# Fitting a nanobody to the helices of a MAPEG family protein

How can a binder cover oily side chains while also satisfying the charged and polar groups beside them? That is the problem posed by this largely helical site on a MAPEG family protein from Xylariales. Every structure and binding outcome here comes from modelling the target and binder together, and none is measured.

Target sequence: MSGFIDLSQNYSFYAAPLAWFLAFVPGIYSKSLGGKNYDIANPRQYTENVQKDQKLDKATKSRILRCEAAASNGQETLGLFIASIIAANYAGVPVETINKLAGVYLGTRVLYNITYIFLQENTSFAPLRSLVWNVGLVSWITLFIKAGNRL

Starting nanobody: QVQLQESGGGLVQAGGSLRLSCAASGGFFSFYAIAWFRQAPGKAREFAAGINSFGTITDYEDSVKGRFTISRDNAKNTMYLQMNSLKPEDTAVYYCAALVDLLGFEVPRSDDYEYWGKGTQVTVSS

Modelled complex:
Amino acid sequence: MSGFIDLSQNYSFYAAPLAWFLAFVPGIYSKSLGGKNYDIANPRQYTENVQKDQKLDKATKSRILRCEAAASNGQETLGLFIASIIAANYAGVPVETINKLAGVYLGTRVLYNITYIFLQENTSFAPLRSLVWNVGLVSWITLFIKAGNRL
Amino acid sequence: QVQLQESGGGLVQAGGSLRLSCAASGGFFSFYAIAWFRQAPGKAREFAAGINSFGTITDYEDSVKGRFTISRDNAKNTMYLQMNSLKPEDTAVYYCAALVDLLGFEVPRSDDYEYWGKGTQVTVSS
């Protein structure tokens, strides 16, 4: 194993804010592309404003919408991931195992964002995005099952 | 809950062969990585061989490489350890162990497995 990361140390609770950050970043990028369409007084209208914008080209509108979808997807799974970390730590799942599975989840969130935002202009990348999402799903499900097996 | 039952142990002359079996019940065998650990008299229990849930990754302790072969038959819920060219140093209680491995990536050498069998004695006479 790498001599720069000691997997015997428990990094898993730091994975929670990092997972949140990975769900947050696509929204920031989206707003940097959408300009004045983001109205701080009416933030929930952003995607509708983008779709109605006559000055934005079709490719930029599509990228904005994919960024917003990626952010929403990350937020939807965040609570389940965090709960799996807590459950695994409570149940005494070995620290190295928790670190590895949390790392798998984080890695899949990075890949999901890249695939959806930058690669899925070509829709033939949609199966790759789905595969990456499922690997992340299975990683936190595994943490719950390991916790249950130990209790 | 997974229950594991070892069989196939016994007494064998040095240079001989044995095949150990680990039968699983009470769970989904195909979701689990399975490993053999062994504990010689007066020694700590040590990893001997393991196989991931998909059967695509195997790992062996250095002293048994080339002599032991691990395999699994998910249709029969059974894992096998073929032990050839046995040495007196292989004398130990052999334990079957399981841990959930839905991603198919892991065969850990640590003894942090979730389920354990009761063990089967292997004795190799000189």

Numbering runs sequentially along each chain and follows no antibody scheme. The nanobody initially meets the site mainly through its CDR3 loop, with a contribution from CDR1. Each mutant is made from, and compared with, the best design so far, called the working design.

## Mutant 1

Q: What does E114S do in CDR3?

A: It is predicted to be strongly deleterious. Glu114 forms a salt bridge with the target's Lys146 and a hydrogen bond with its Asn149. Serine is short and uncharged, so it probably cannot replace that pairing. The mutant has no reliable placement on the target.

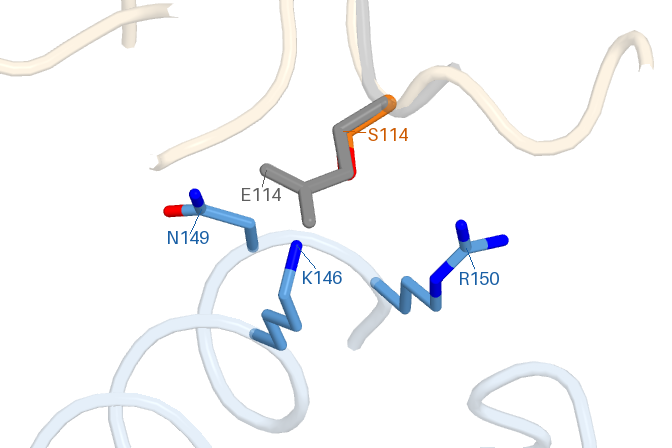
E114S, overlaid on the earlier pose near Lys146, Asn149 and Arg150, with the old side chain gray, the new one orange and target residues blue. Each close-up shows one of several predicted models, with close polar atoms joined by dashes; the text counts only contacts that most of the models share.

## Mutant 2

Q: How does Y32E fare in CDR1?

A: The modelled interaction gets much weaker. Tyr32 hydrogen-bonds to the target's Asn149, and with glutamate the binding geometry becomes uncertain. Glutamate can accept hydrogen bonds, but may lack the necessary reach or ring shape.

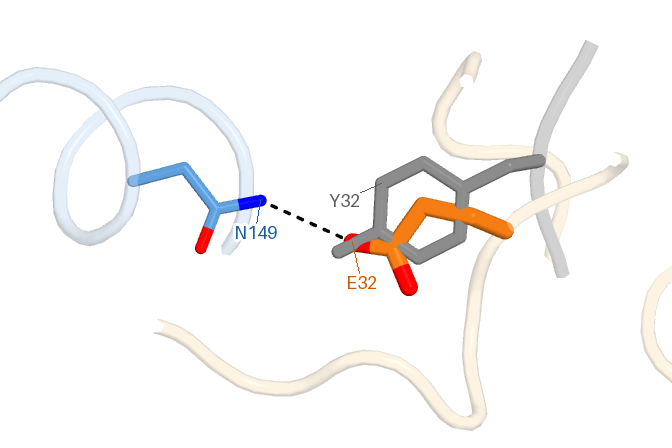
Y32E with the target's Asn149.

## Mutant 3

Q: What follows from Y115V in CDR3?

A: It is expected to hurt badly. Tyr115 lies against the target's Asn149 and hydrogen-bonds to it. Valine has neither ring nor hydroxyl, which may explain why no dependable complex emerges.

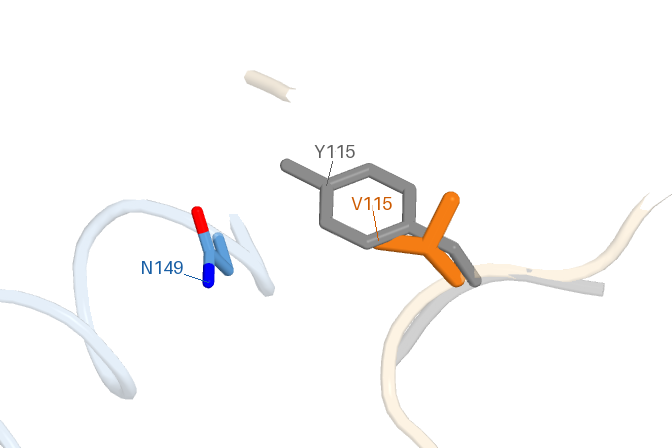
Y115V with the target's Asn149.

## Mutant 4

Q: What about L103V + E114V + Y115D, all in CDR3?

A: The set is predicted to be highly deleterious. Leu103, which touches the target's Val135, Val138 and Ser139, is shortened, and the side chains engaging its Lys146 and Asn149 are replaced. The pose is uncertain, and blame cannot be apportioned.

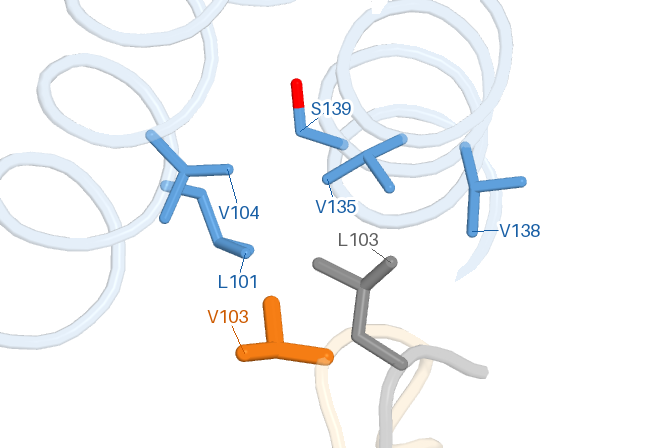
L103V, overlaid on the earlier pose among the target's Val135, Val138 and Ser139.

## Mutant 5

Q: What is the effect of F31Y in CDR1?

A: It is expected to help. Neither ring makes lasting contact with the target, but the binder's Glu106 gains a salt bridge to the target's Lys146, so the added hydroxyl may act indirectly. Tyr31 joins the working design.

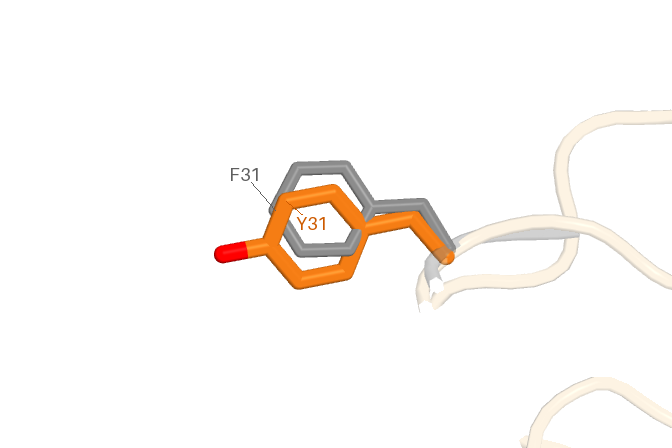
F31Y, with no target residue near enough to draw.

## Mutant 6

Q: How does V100F + E106D perform in CDR3?

A: The modelled interaction gets weaker. Phe100 keeps valine's contacts with the target's Ile145 and Lys146, including a backbone hydrogen bond, and adds Thr142, which the binder's Leu102 stops touching. Asp106 pairs with the target's Lys100 instead of Lys146. Either substitution could be responsible.

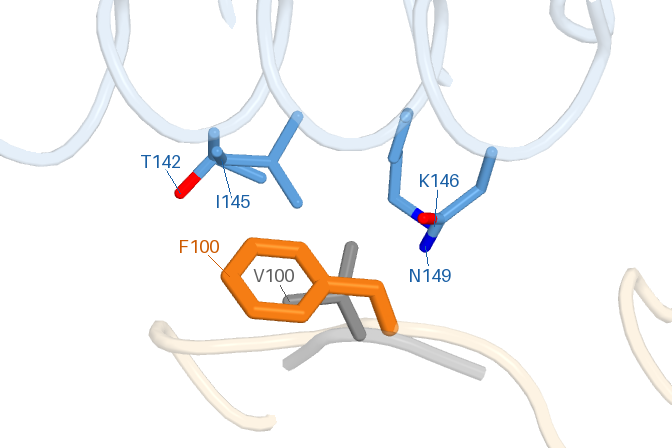
V100F with the target's Thr142, Ile145 and Lys146.

## Mutant 7

Q: What happens with L99R + F105I + D112N in CDR3?

A: It is expected to hurt severely, and the pose is unresolved. Leu99 only grazes the target's Lys146 and Arg150, and Phe105 its Leu101 and Val104. Asp112 meets the target's Pro94 and makes a backbone hydrogen bond with Arg150. Adding positive charge and removing negative charge near basic residues plausibly costs binding, though no substitution is isolated.

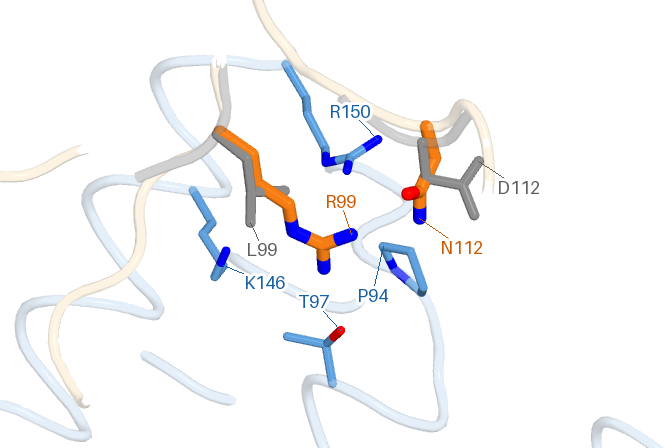
D112N and L99R, overlaid on the earlier pose near the target's Pro94, Lys146 and Arg150.

## Mutant 8

Q: How does CDR3 respond to L102W + E114N?

A: The modelled interaction gets far weaker, with no trustworthy pose. Tryptophan may crowd the target's Val138 and Thr142, where Leu102 rests. Asparagine also lacks Glu114's charge for pairing with the target's Lys146, a loss shared with mutant 1.

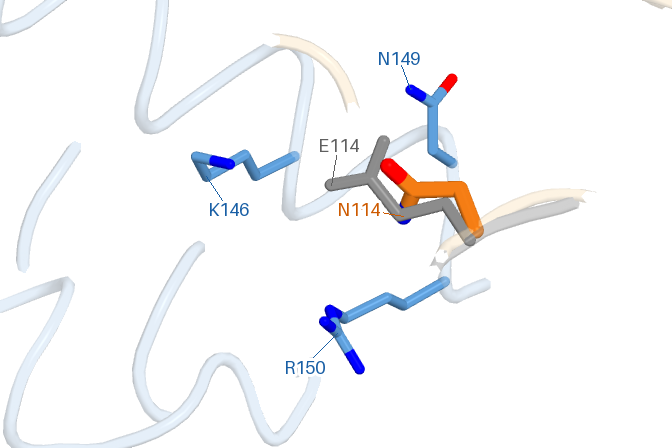
E114N, overlaid on the earlier pose near the target's Lys146, Asn149 and Arg150.

## Mutant 9

Q: What does L99E + S110D do in CDR3?

A: It is predicted to be beneficial. Unlike leucine, Glu99 forms salt bridges with the target's Lys146 and Arg150. The binder's Glu106 switches from Lys146 to the target's Lys100, and Asp112 pairs with Arg150. Asp110 sits near the target's like-charged Glu96, where serine had no lasting contact. Better charge matching overall may explain the gain, and both substitutions are kept.

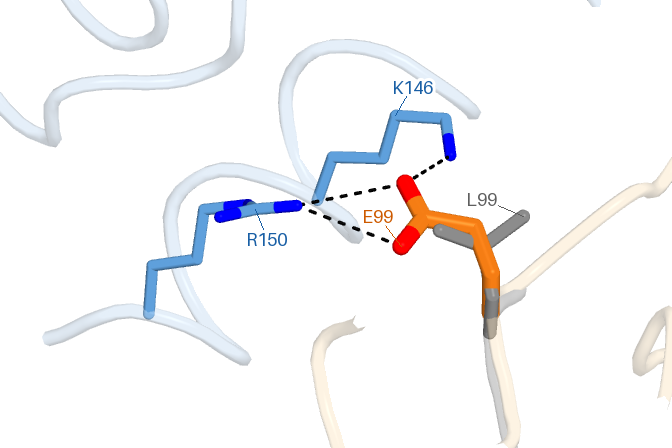
L99E with the target's Lys146 and Arg150.

## Mutant 10

Q: What comes of E99D + L103G in CDR3?

A: It is expected to hurt. Asp99 preserves the salt bridges, but Gly103 loses leucine's packing against the target's Val138 and Ser139. The binder's Leu102 and Phe105 shift contacts, and Tyr32 loses its hydrogen bond. The missing leucine is a plausible cause, though untested alone.

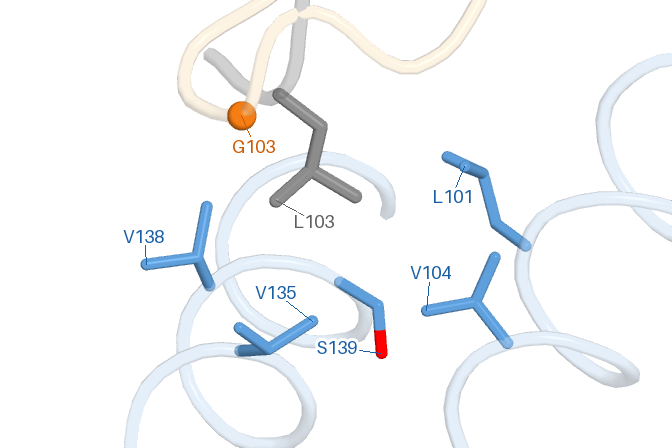
L103G with the target's Val135, Val138 and Ser139.

## Mutant 11

Q: How does V100F + L102P + E106D fare in CDR3?

A: The modelled interaction gets stronger, and all three are carried forward. Phe100 adds the target's Thr142, Pro102 retains leucine's contacts with Val138 and Thr142, and Asp106 still pairs with the target's Lys100. Proline may stiffen the loop, but the contrast with mutant 6 could also reflect the acids added since.

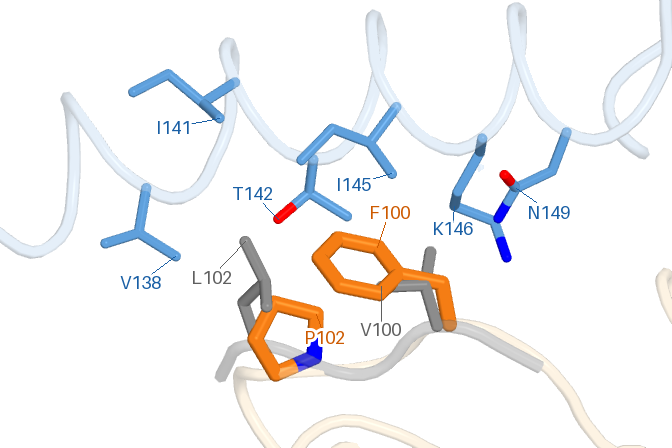
V100F and L102P with the target's Val138, Thr142, Ile145 and Lys146.

## Mutant 12

Q: What about F100L + E114D + Y115F in CDR3?

A: This is predicted to be strongly deleterious. Leu100 touches the same residues as phenylalanine, and Asp114 pairs with the target's Lys146 and Arg150, while Glu99 lets go of Arg150. However, binder positions 32, 114 and 115 all lose their hydrogen bonds to the target's Asn149, which probably contributes.

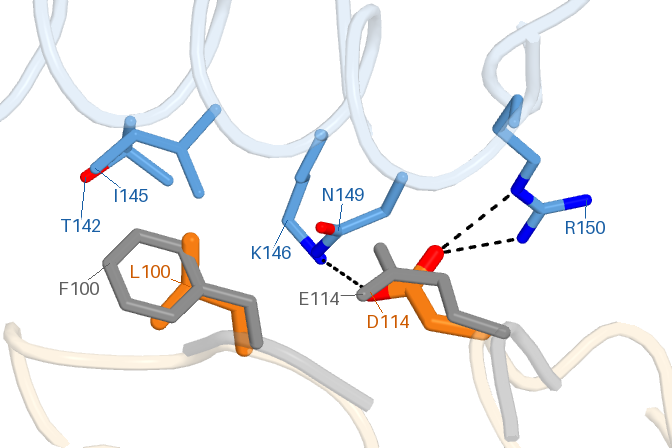
F100L and E114D with the target's Ile145, Lys146, Asn149 and Arg150.

## Mutant 13

Q: What does F100V do alone in CDR3?

A: It is expected to hurt. Valine keeps the target's Ile145 and Lys146 but misses Thr142, and the binder's Tyr32 loses its hydrogen bond. In this background, the larger ring appears to fill the site better.

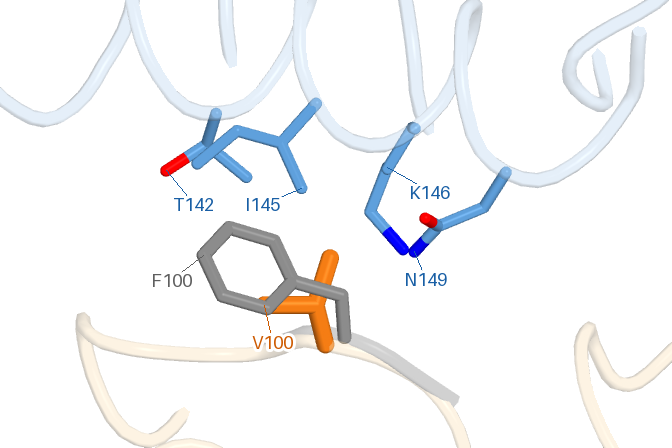
F100V with the target's Thr142, Ile145 and Lys146.

## Mutant 14

Q: How does E99Y perform in CDR3?

A: The modelled interaction gets weaker. Tyrosine hydrogen-bonds to the target's Thr97 and leans on Lys146, but gives up the salt bridges to Lys146 and Arg150. Negative charge seems more useful here than the new contacts.

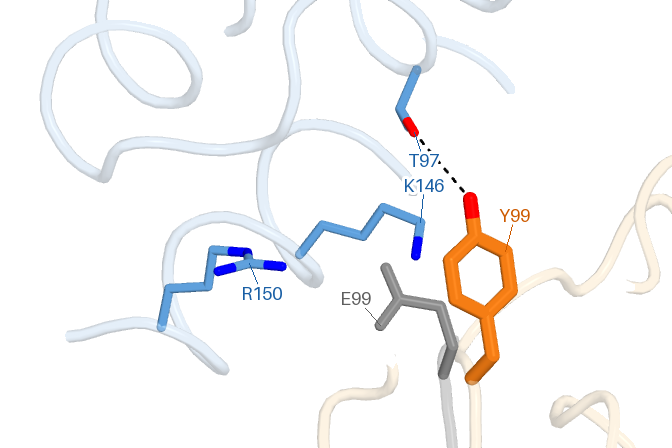
E99Y with the target's Thr97, Lys146 and Arg150.

## Mutant 15

Q: What follows from P108D in CDR3?

A: It is predicted to be beneficial and enters the working design. Neither residue makes persistent target contact. The binder's Asp112 regains the target's Pro94, while Glu99 loses Arg150 and Phe105 loses Leu101 and Val104. These shifts do not explain the gain.

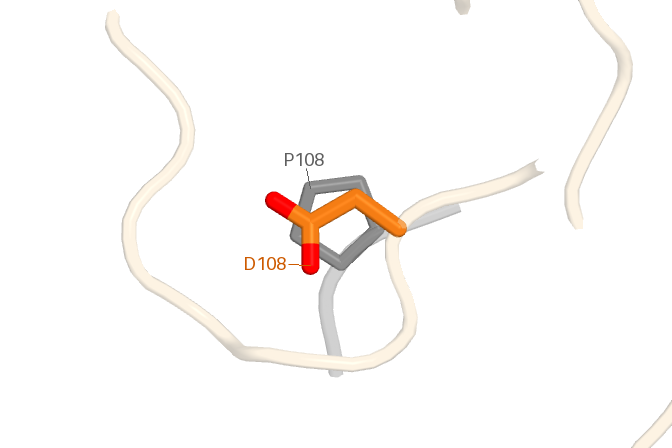
P108D, with no target residue near enough to draw.

## Mutant 16

Q: What does F100L do alone in CDR3?

A: It is predicted to be deleterious. Leucine still reaches the target's Thr142, Ile145 and Lys146, so touching Thr142 is not enough. The binder's Leu103 and Phe105 gain contacts, but Asp106 loses its salt bridge and Asp112 leaves the target's Pro94. The aromatic ring may position the loop better.

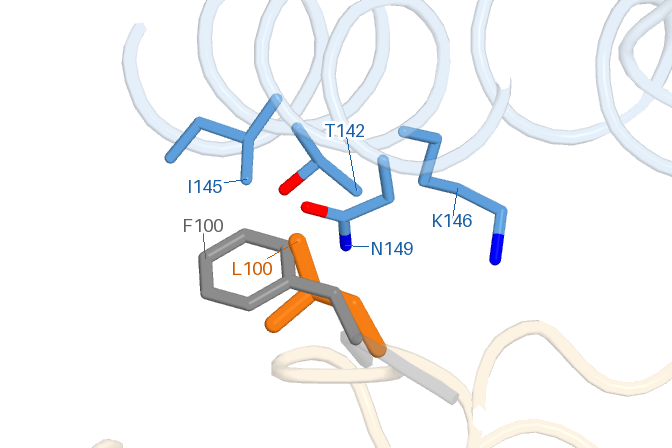
F100L with the target's Thr142, Ile145 and Lys146.

## Mutant 17

Q: What is the effect of D106E + Y113R in CDR3?

A: The pair is predicted to be neutral and is not kept. Either acid pairs with the target's Lys100, and either residue at binder position 113 only brushes the target's Arg150. Both positions seem to have some latitude.

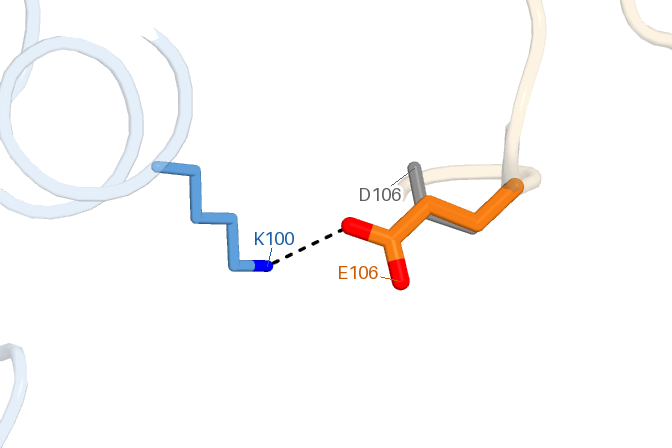
D106E with the target's Lys100.

## Mutant 18

Q: How does D110N fare in CDR3?

A: The modelled interaction stays about the same, so Asp110 remains. Asparagine replaces a like-charge approach to the target's Glu96 with a hydrogen bond, suggesting that this contact matters little.

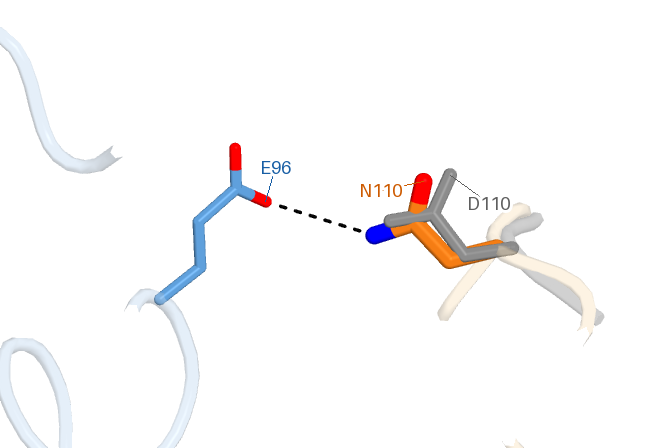
D110N with the target's Glu96.

## What this target wants

The best design is mutant 15, carrying F31Y + L99E + V100F + L102P + E106D + P108D + S110D. It has a confidently modelled interface and is predicted to bind far better than the start.

Final nanobody: QVQLQESGGGLVQAGGSLRLSCAASGGFFSYYAIAWFRQAPGKAREFAAGINSFGTITDYEDSVKGRFTISRDNAKNTMYLQMNSLKPEDTAVYYCAAEFDPLGFDVDRDDDYEYWGKGTQVTVSS

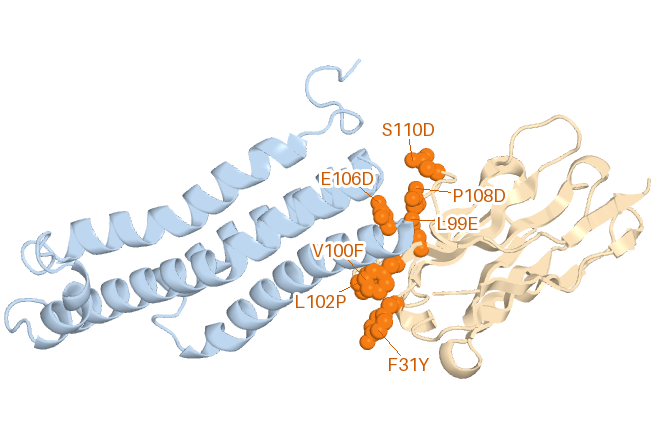
The final complex, with the target pale blue, the binder pale orange and side chains changed from the start as orange spheres.

The predictions favor acidic side chains facing the target's basic residues: binder Glu99 and Glu114 at Lys146, and either acid at binder position 106 for the target's Lys100. They also favor hydrogen bonds to the target's Asn149 from Tyr32, Glu114 and Tyr115.

Along the target's stretch from Val138 to Ile145, the preferred cover is aromatic Phe100 with nonpolar Pro102 and Leu103, although only phenylalanine is tested alone. Binder Tyr31 and Asp108 are favored without direct contact, while positions 110 and 113 appear tolerant.

The models argue against removing the charge at binder positions 99 or 114, shrinking Phe100, or giving up the hydrogen bonds around the target's Asn149.